Side-chain recognition between a minibinder and a wheat PH domain-containing protein

The starting design is a 64-residue helical minibinder that lays its third helix across loops of the target, a PH domain-containing protein from Triticum. Its first helix and an N-terminal loop add further contacts. All structures and binding effects described here are computed, and only experiment could confirm them.

Target sequence: MAPPATRQPMYRILCKAGEESFSLAARDGKVCLVRNDRDDDTQHWIKDMKYSIRVKDEEGYPAMALVNKASGEALKHSLGQSHPVLLTRYNPDILDESVLWTESRDVGAGYRCIRMVNNIYLNFDALHGDKDHGGVRDGTTLILWEWTEGDNQRWKIVAW

Starting design: QEERFGGFWSKAEIMKEIREYLKEEGLEKYEKEFEEVLKQAKNYSEFNKLFDKLERKVFREERQ

Predicted complex (target, then binder):
């Protein structure tokens, strides 16, 4: 099979913790951080802005879906505080708020929080990835947690 | 059509996720209490807060 055309933008979702050496990946139906590897499509994402005008969070930021290049699954809302971010089959023709997220304002040096569109008070957290727990590593779980200002809650979605 | 938070995320779908979670944790006996949290919540943010509060109470009880 020929490699896909380079015109479709793909993104990495990098955590400030671990000095941007780790990206979000979908592995075995779970979301975790893995060491950067440009040949690993499980850590490449499509940012779908199809609903960004119709759906905004309570601060007015536009909603996005984050869809895994390898599996075609979207990041899905969890049950809340301390629960893992989930993966689900993505149907772009159905507006499903449970796969919609927003980026916060800049929280320093171009980093942002990534939050559920319908609850911006819980955001992406690399579990035990803070300095007191030794930082992120290969296999670190992505959860939702209240804002702690930690490096393990500061993210960049960067074009590949 | 079933009740939804903001018209998009159905309470029935959330209840399915709750049941799966409770089964995985061996906490099925608390299903009614968690269902009541979902029924009481007016939006998804409130649901997350009430769920967390009940969950912490349940885990405290299970440690005894």
């Amino acid at each position: 099979m020929a490699p896909p055309a380079t015109r479709q933008p793909m993104y990495r979702i990098l955590c400030k913790a671990g000095e941007e050496s780790f990206s979000l990946a979908a592995r075995d139906g779970k979301v975790c951080l893995v060491r950067n590897d440009r040949d690993d499509d499980t850590q490449h994402w499509i940012k779908d802005m199809k609903y960004s005008i119709r759906v905004k969070d309570e601060e007015g930021y536009p909603a996005m879906a984050l869809v895994n290049k390898a599996s075609g699954e979207a990041l899905k809302h969890s049950l809340g505080q301390s629960h893992p971010v989930l993966l689900t089959r993505y149907n772009p023709d159905i507006l499903d708020e449970s796969v919609l997220w927003t980026e916060s304002r800049d929280v320093g040096a171009g980093y942002r929080c990534i939050r559920m569109v319908n609850n911006i008070y819980l955001n992406f957290d690399a579990l035990h990835g803070d300095k007191d727990h030794g930082g992120v590593r290969d296999g670190t779980t992505l959860i939702l947690w209240e804002w702690t200002e930690g490096d393990n809650q500061r993210w960049k979605i960067v074009a590949w | 059509q079933e009740e939804r938070f903001g018209g998009f995320w159905s309470k029935a779908e959330i209840m399915k996720e709750i049941r799966e979670y409770l089964k995985e944790e061996g906490l099925e006996k608390y299903e009614k209490e968690f269902e009541e949290v979902l029924k009481q919540a007016k939006n998804y943010s409130e649901f997350n807060k009430l769920f967390d509060k009940l969950e912490r109470k349940v885990f405290r009880e299970e440690r005894q």

The binder's Y21, F47 and F51 gather around target L79, and its E55 hydrogen-bonds to target H83. Binder Y44 and N48 bond to the target backbone at S78 and L79, while binder F8 and W9 reach toward target L95, K76 and S98. Each variant is compared with the parent, the best design up to that point. Mutations always refer to the binder.

The first mutation, W9V, replaces a loop tryptophan that rests against target K76 and S98. The variant scores above the starting design and becomes the parent. Valine touches target E97 instead, and binder F51 loses contact with target H83. A smaller side chain may let the loop settle more easily against the target.

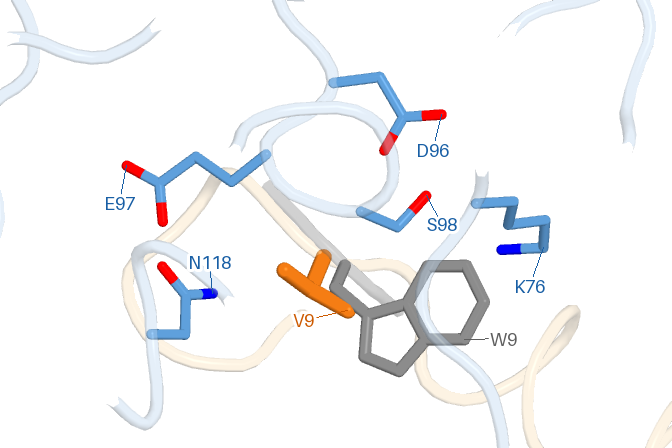
W9V near target K76, E97 and S98, with the old side chain gray, the new one orange and target residues blue. Throughout, dashed lines are the polar contacts of just the one model drawn; the text counts only contacts that most of the models share.

Y21W + F47L changes two aromatic residues that touch target L79, with the tyrosine also reaching target H83. Predicted binding is weaker. Tryptophan keeps the tyrosine's partners, but leucine makes no lasting contact. Reduced cover for the hydrophobic L79 is a plausible cause, although the mutations are not tested separately.

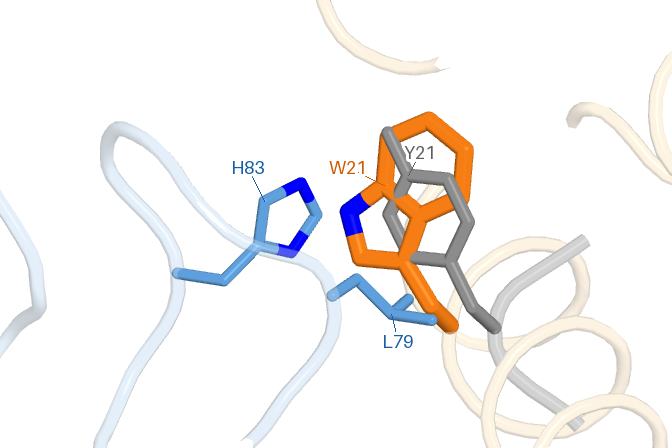
Y21W beside target L79 and H83.

S45N + N48S + E55Q alters the polar side of helix 3. In the parent, S45 touches target N119, N48 hydrogen-bonds to target N119 and the L79 backbone, and E55 bonds to target H83. The modelled interface deteriorates sharply, and the binder can no longer be placed reliably. Serine may be too short to make the asparagine's bonds, and neutral glutamine may be a poorer partner for histidine.

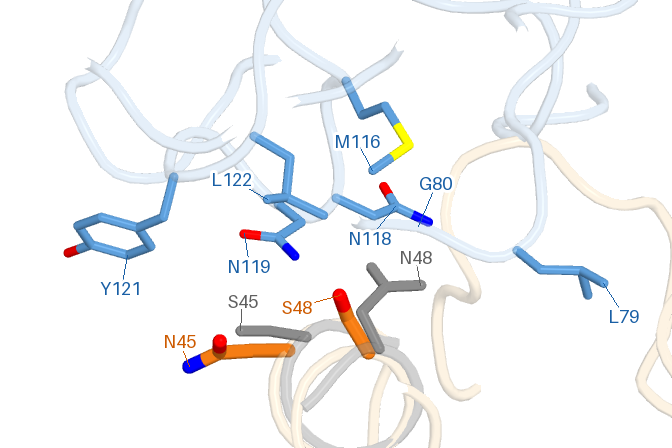
N48S and S45N, laid onto the parent's pose, near target L79, N119 and L122.

E17G removes a helix 1 glutamate that forms a salt bridge with target K76 in the parent. By the model, this variant is far less likely to bind, and its position is uncertain. Glycine cannot pair with lysine and also tends to destabilize helices, so both the charge and the fold may suffer.

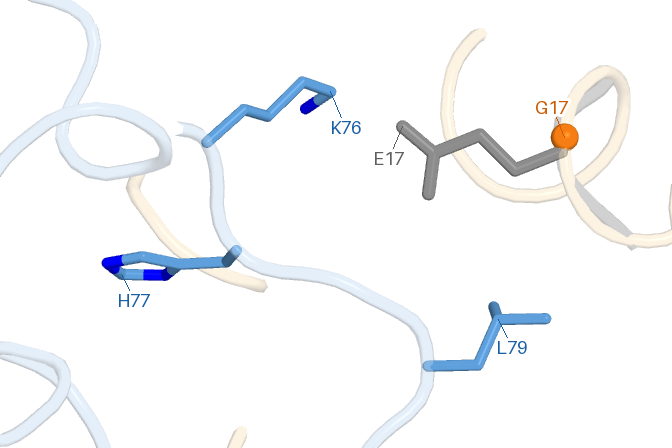
E17G, laid onto the parent's pose, near target K76, H77 and L79.

F47E puts a carboxylate in place of a ring that lies against target L79. The variant scores far below the parent, with no dependable binding arrangement. This single mutation suggests that the site needs a nonpolar side chain, since a charge beside leucine would give up water without gaining a partner.

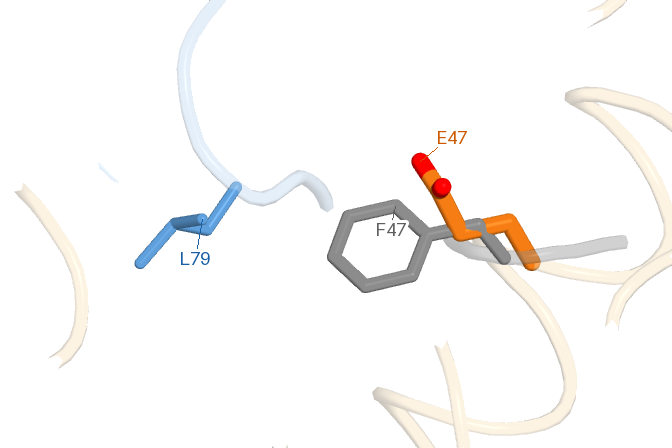
F47E, laid onto the parent's pose, beside target L79.

F51Q + E55A replaces another ring touching target L79, along with the glutamate bonded to target H83. Predicted binding is much weaker, and the model settles on no clear complex. Glutamine offers little hydrophobic surface and alanine has no side-chain hydrogen bond to give, so either could be responsible.

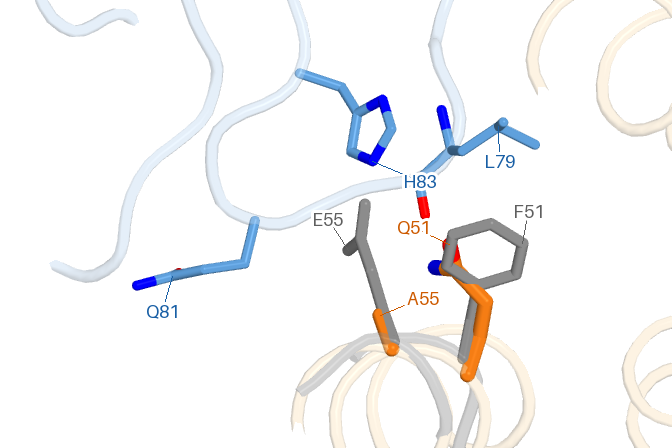
F51Q and E55A, laid onto the parent's pose, near target L79, Q81 and H83.

F8L + F47V exchanges two phenylalanines for aliphatic residues. F8 touches target L95 and E97 and shares a backbone hydrogen bond with the latter, while F47 meets target L79. The result is greatly inferior by the score. L8 still touches both partners, but the backbone bond disappears, as does binder V9's contact with target E97. V47 falls short of L79, hinting that hydrophobicity without reach is insufficient there.

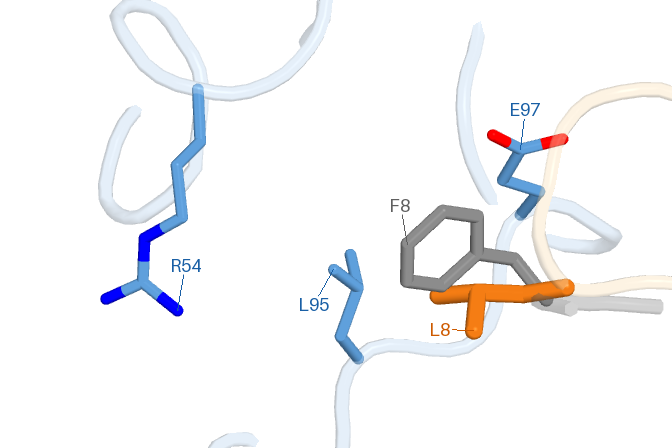
F8L near target R54, L95 and E97.

R4N + F8G + N48H combines changes to R4, which has no steady partner, F8, which lies against target L95 and E97, and N48, which bonds to target L79 and N119. The modelled interface improves, and all three mutations are carried forward. H48 hydrogen-bonds to the backbone of target S78, a role binder Y44 gives up, and touches target L79, G80, M116 and L122. N4 stays free and G8 only grazes the target, but binder G7 gains a backbone bond to target E97, and binder V9 and E17 gain contacts with target S98 and L79. A polar ring filling the site and a more flexible loop could both contribute.

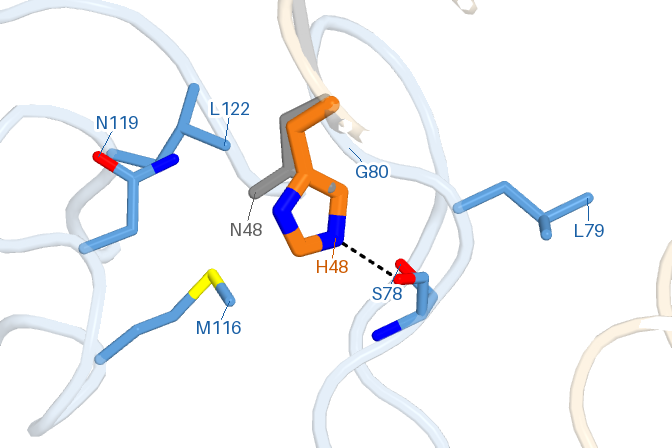
N48H among target S78, L79, G80, M116, N119 and L122.

G6P + G8A + E55D substitutes two loop glycines, which brush target E97 and L95/D96 respectively, and shortens the acid bonded to target H83. This variant scores below the parent. Aspartate preserves the bond, whereas P6 only skims target N118 and A8 has no stable contact. Binder G7 loses its backbone bond, and binder V9 and Y44 lose contacts with target S98 and M116. A stiffer loop may be the cost.

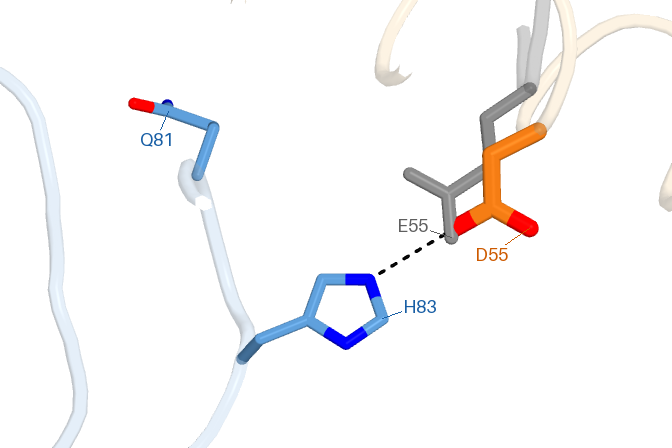
E55D near target Q81 and H83.

G8A + E55I again adds a methyl group near target L95 and D96, now with a hydrophobic replacement for the partner of target H83. Predicted binding is far weaker. A8 grazes target I94 to D96, and I55 makes no steady contact. Binder Y44 shifts from target M116 toward E97 and S98, while both the G7 backbone bond and the E17 salt bridge vanish. Losing these polar links probably matters.

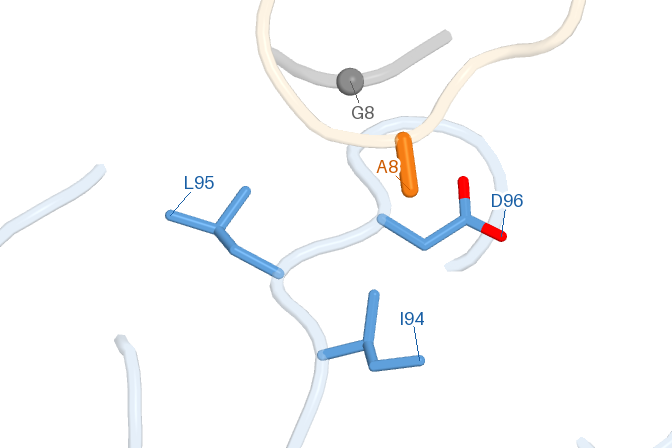
G8A near target I94, L95 and D96.

G8A + F51W + R56K joins the same loop mutation to changes at F51, on target L79, and R56, which lightly touches target Q81. The modelled interface deteriorates greatly. W51 still meets L79, and K56 has no lasting partner. Binder Y44 shifts as before and adds a hydrogen bond to target N118, while binder S45 and H48 lose contact with target N119 and G80. Tryptophan's bulk may displace the helix, but G8A, common to three inferior variants, is also suspect.

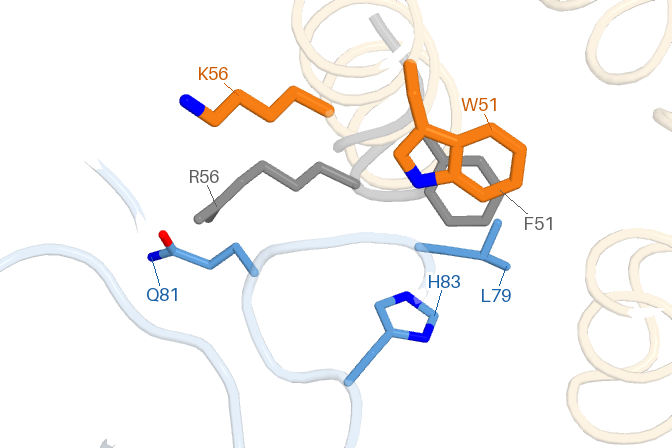
F51W and R56K near target L79, Q81 and H83.

Y44M + S45K replaces a tyrosine touching target H77, M116 and N118 and a serine touching target N119. The variant is superior by the score and becomes the parent. Of the tyrosine's partners, M44 keeps only N118, while K45 spans target N119 and Y121. Binder V9 and E17 lose their contacts with target S98 and L79. Lysine's long chain may lie favorably against the aromatic Y121, though methionine could equally account for the gain.

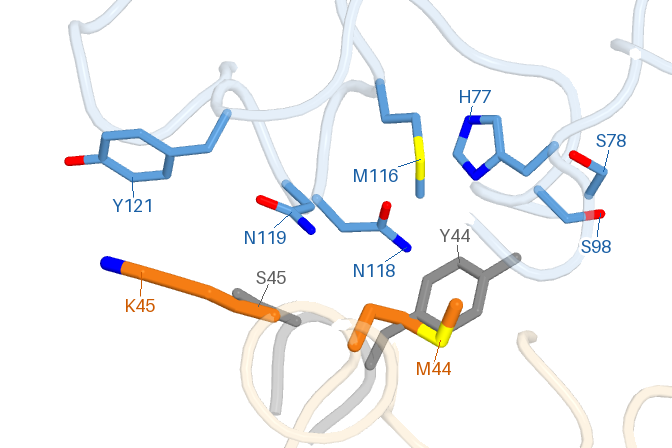
Y44M and S45K near target H77, M116, N118, N119 and Y121.

D52E lengthens an acid that rests against target Q81. Predicted binding is essentially unchanged, so the parent stays. Glutamate makes the same contact, suggesting that exact length matters little here.

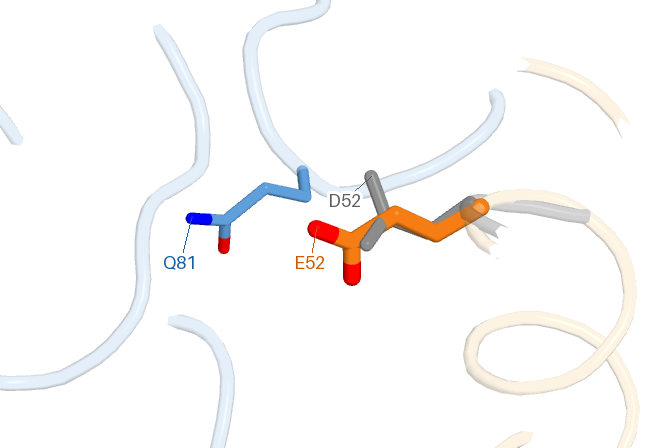
D52E beside target Q81.

G7Y + I14K + D52L changes the glycine whose backbone bonds to target E97, an isoleucine grazing target L79, and the aspartate at target Q81. The variant scores about level with the parent and is not kept. Y7 retains the backbone bond and adds contacts with target V55, L95 and E97, and binder F5 gains a hydrogen bond to target N118. K14 stays marginal, and L52 still meets Q81. However, binder H48 loses its hold on target S78 and L79, which may offset the gains.

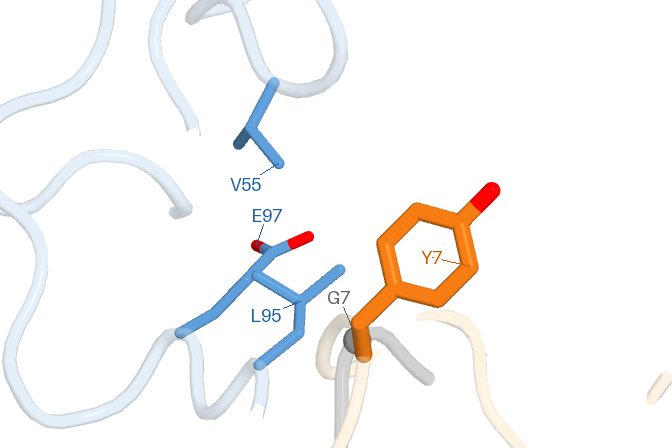
G7Y near target V55, L95 and E97.

G7D + I14F + Y21H revisits G7, bonded to target E97, and I14, at the edge of target L79, and also replaces the tyrosine on target L79 and H83. The model finds this variant much less likely to bind and gives it no trustworthy placement. Aspartate might be repelled by the target's acidic D96 and E97, and histidine might cover L79 poorly, but the cause is unresolved.

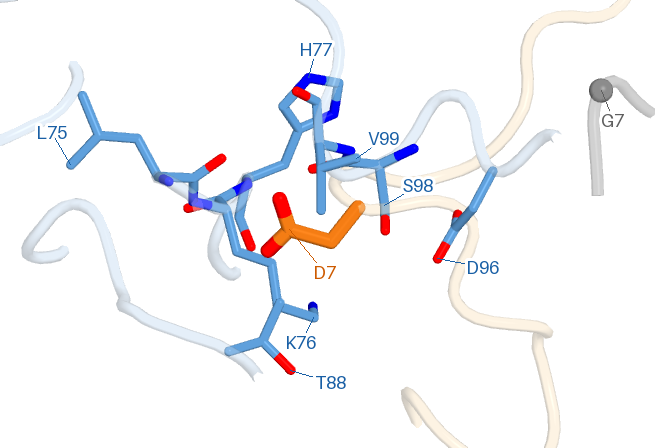
G7D, laid onto the parent's pose, near target K76, D96 and S98.

H48I + F51V + D52K alters the middle of helix 3. The parent's H48 bonds to target S78 and N119, F51 touches target L79 and H83, and D52 meets target Q81. The variant scores far lower, with no well-defined docking. Isoleucine cannot supply histidine's hydrogen bonds and valine has less reach than phenylalanine, both plausible liabilities alongside the charge reversal.

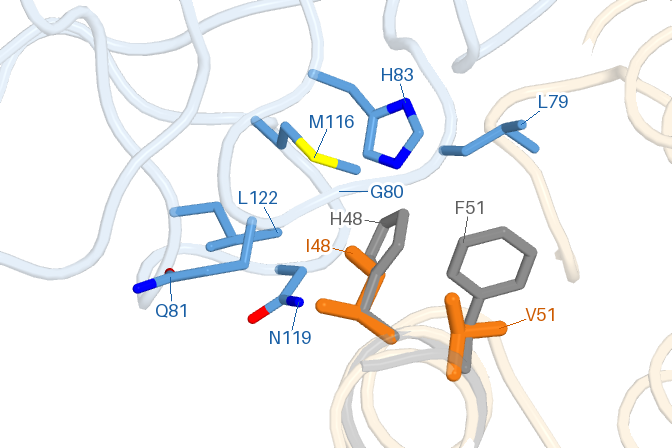
H48I and F51V, laid onto the parent's pose, near target L79, H83, M116 and N119.

H48Y + E55Q + R56W replaces the same histidine, the glutamate bonded to target H83, and an arginine that now has no steady contact. Predicted binding is much weaker, and the arrangement is uncertain. Tyrosine may be too long for the histidine's site, and E55Q again removes a charge beside H83.

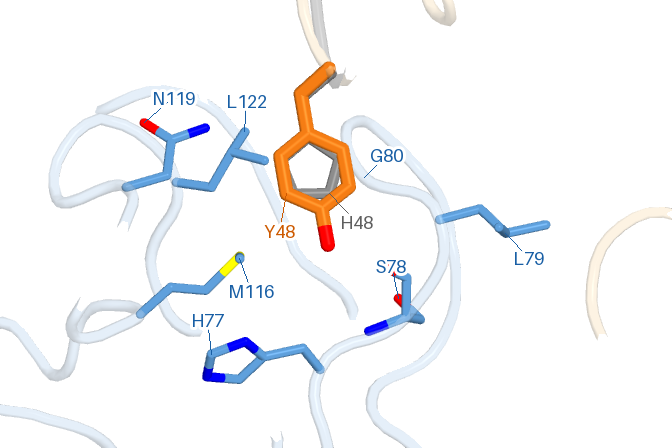
H48Y, laid onto the parent's pose, near target S78, L79, M116, N119 and L122.

Y21L + M44Q changes the ring on target L79 and H83 and the methionine on target N118. The variant is far inferior by the score, and the model cannot position it with confidence. Leucine may fail to span both of the tyrosine's partners, or glutamine may be too polar for its site.

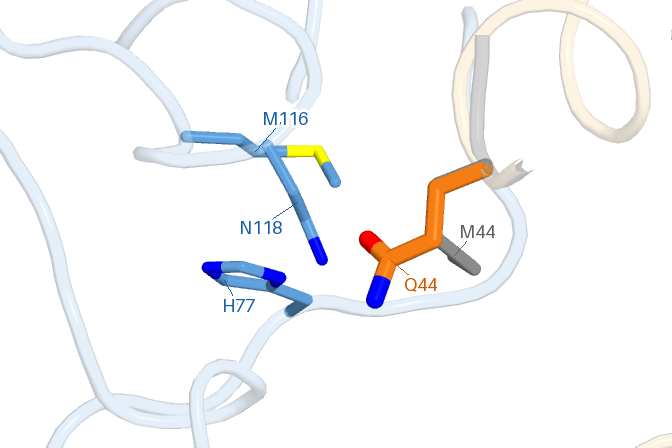
M44Q, laid onto the parent's pose, near target H77, M116 and N118.

The best design overall carries R4N + F8G + W9V + Y44M + S45K + N48H. It scores far above the starting design, and its interface is predicted with confidence.

Final design: QEENFGGGVSKAEIMKEIREYLKEEGLEKYEKEFEEVLKQAKNMKEFHKLFDKLERKVFREERQ

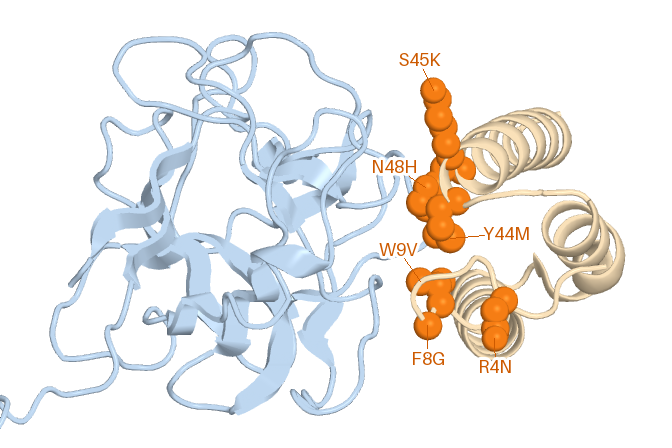
The final complex, with the target pale blue, the binder pale orange and side chains that differ from the start shown as orange spheres.

The predictions favor a binder that surrounds target L79 with nonpolar surface, supplied here by I18, Y21, F47 and F51. Charge at binder position 47 is strongly disfavored, and every variant that shrinks or enlarges one of these rings scores lower, though always with other mutations present. Around this cluster, the model prefers glutamate at binder position 17 for target K76, an acid at 55 for target H83, and histidine at 48 to bond with target S78 and N119 while touching M116 and L122. Of these three, only position 17 is tested alone.

At the margins, the predictions favor methionine and lysine together at binder positions 44 and 45, facing target N118, N119 and Y121, and tolerate either acid at 52. The binder's loop does best with valine at 9, glycine at 8 and a backbone bond from position 7 to target E97. Changes to avoid are those that uncover target L79 or remove the polar partners around it, since added contacts elsewhere do not reliably make up the predicted loss.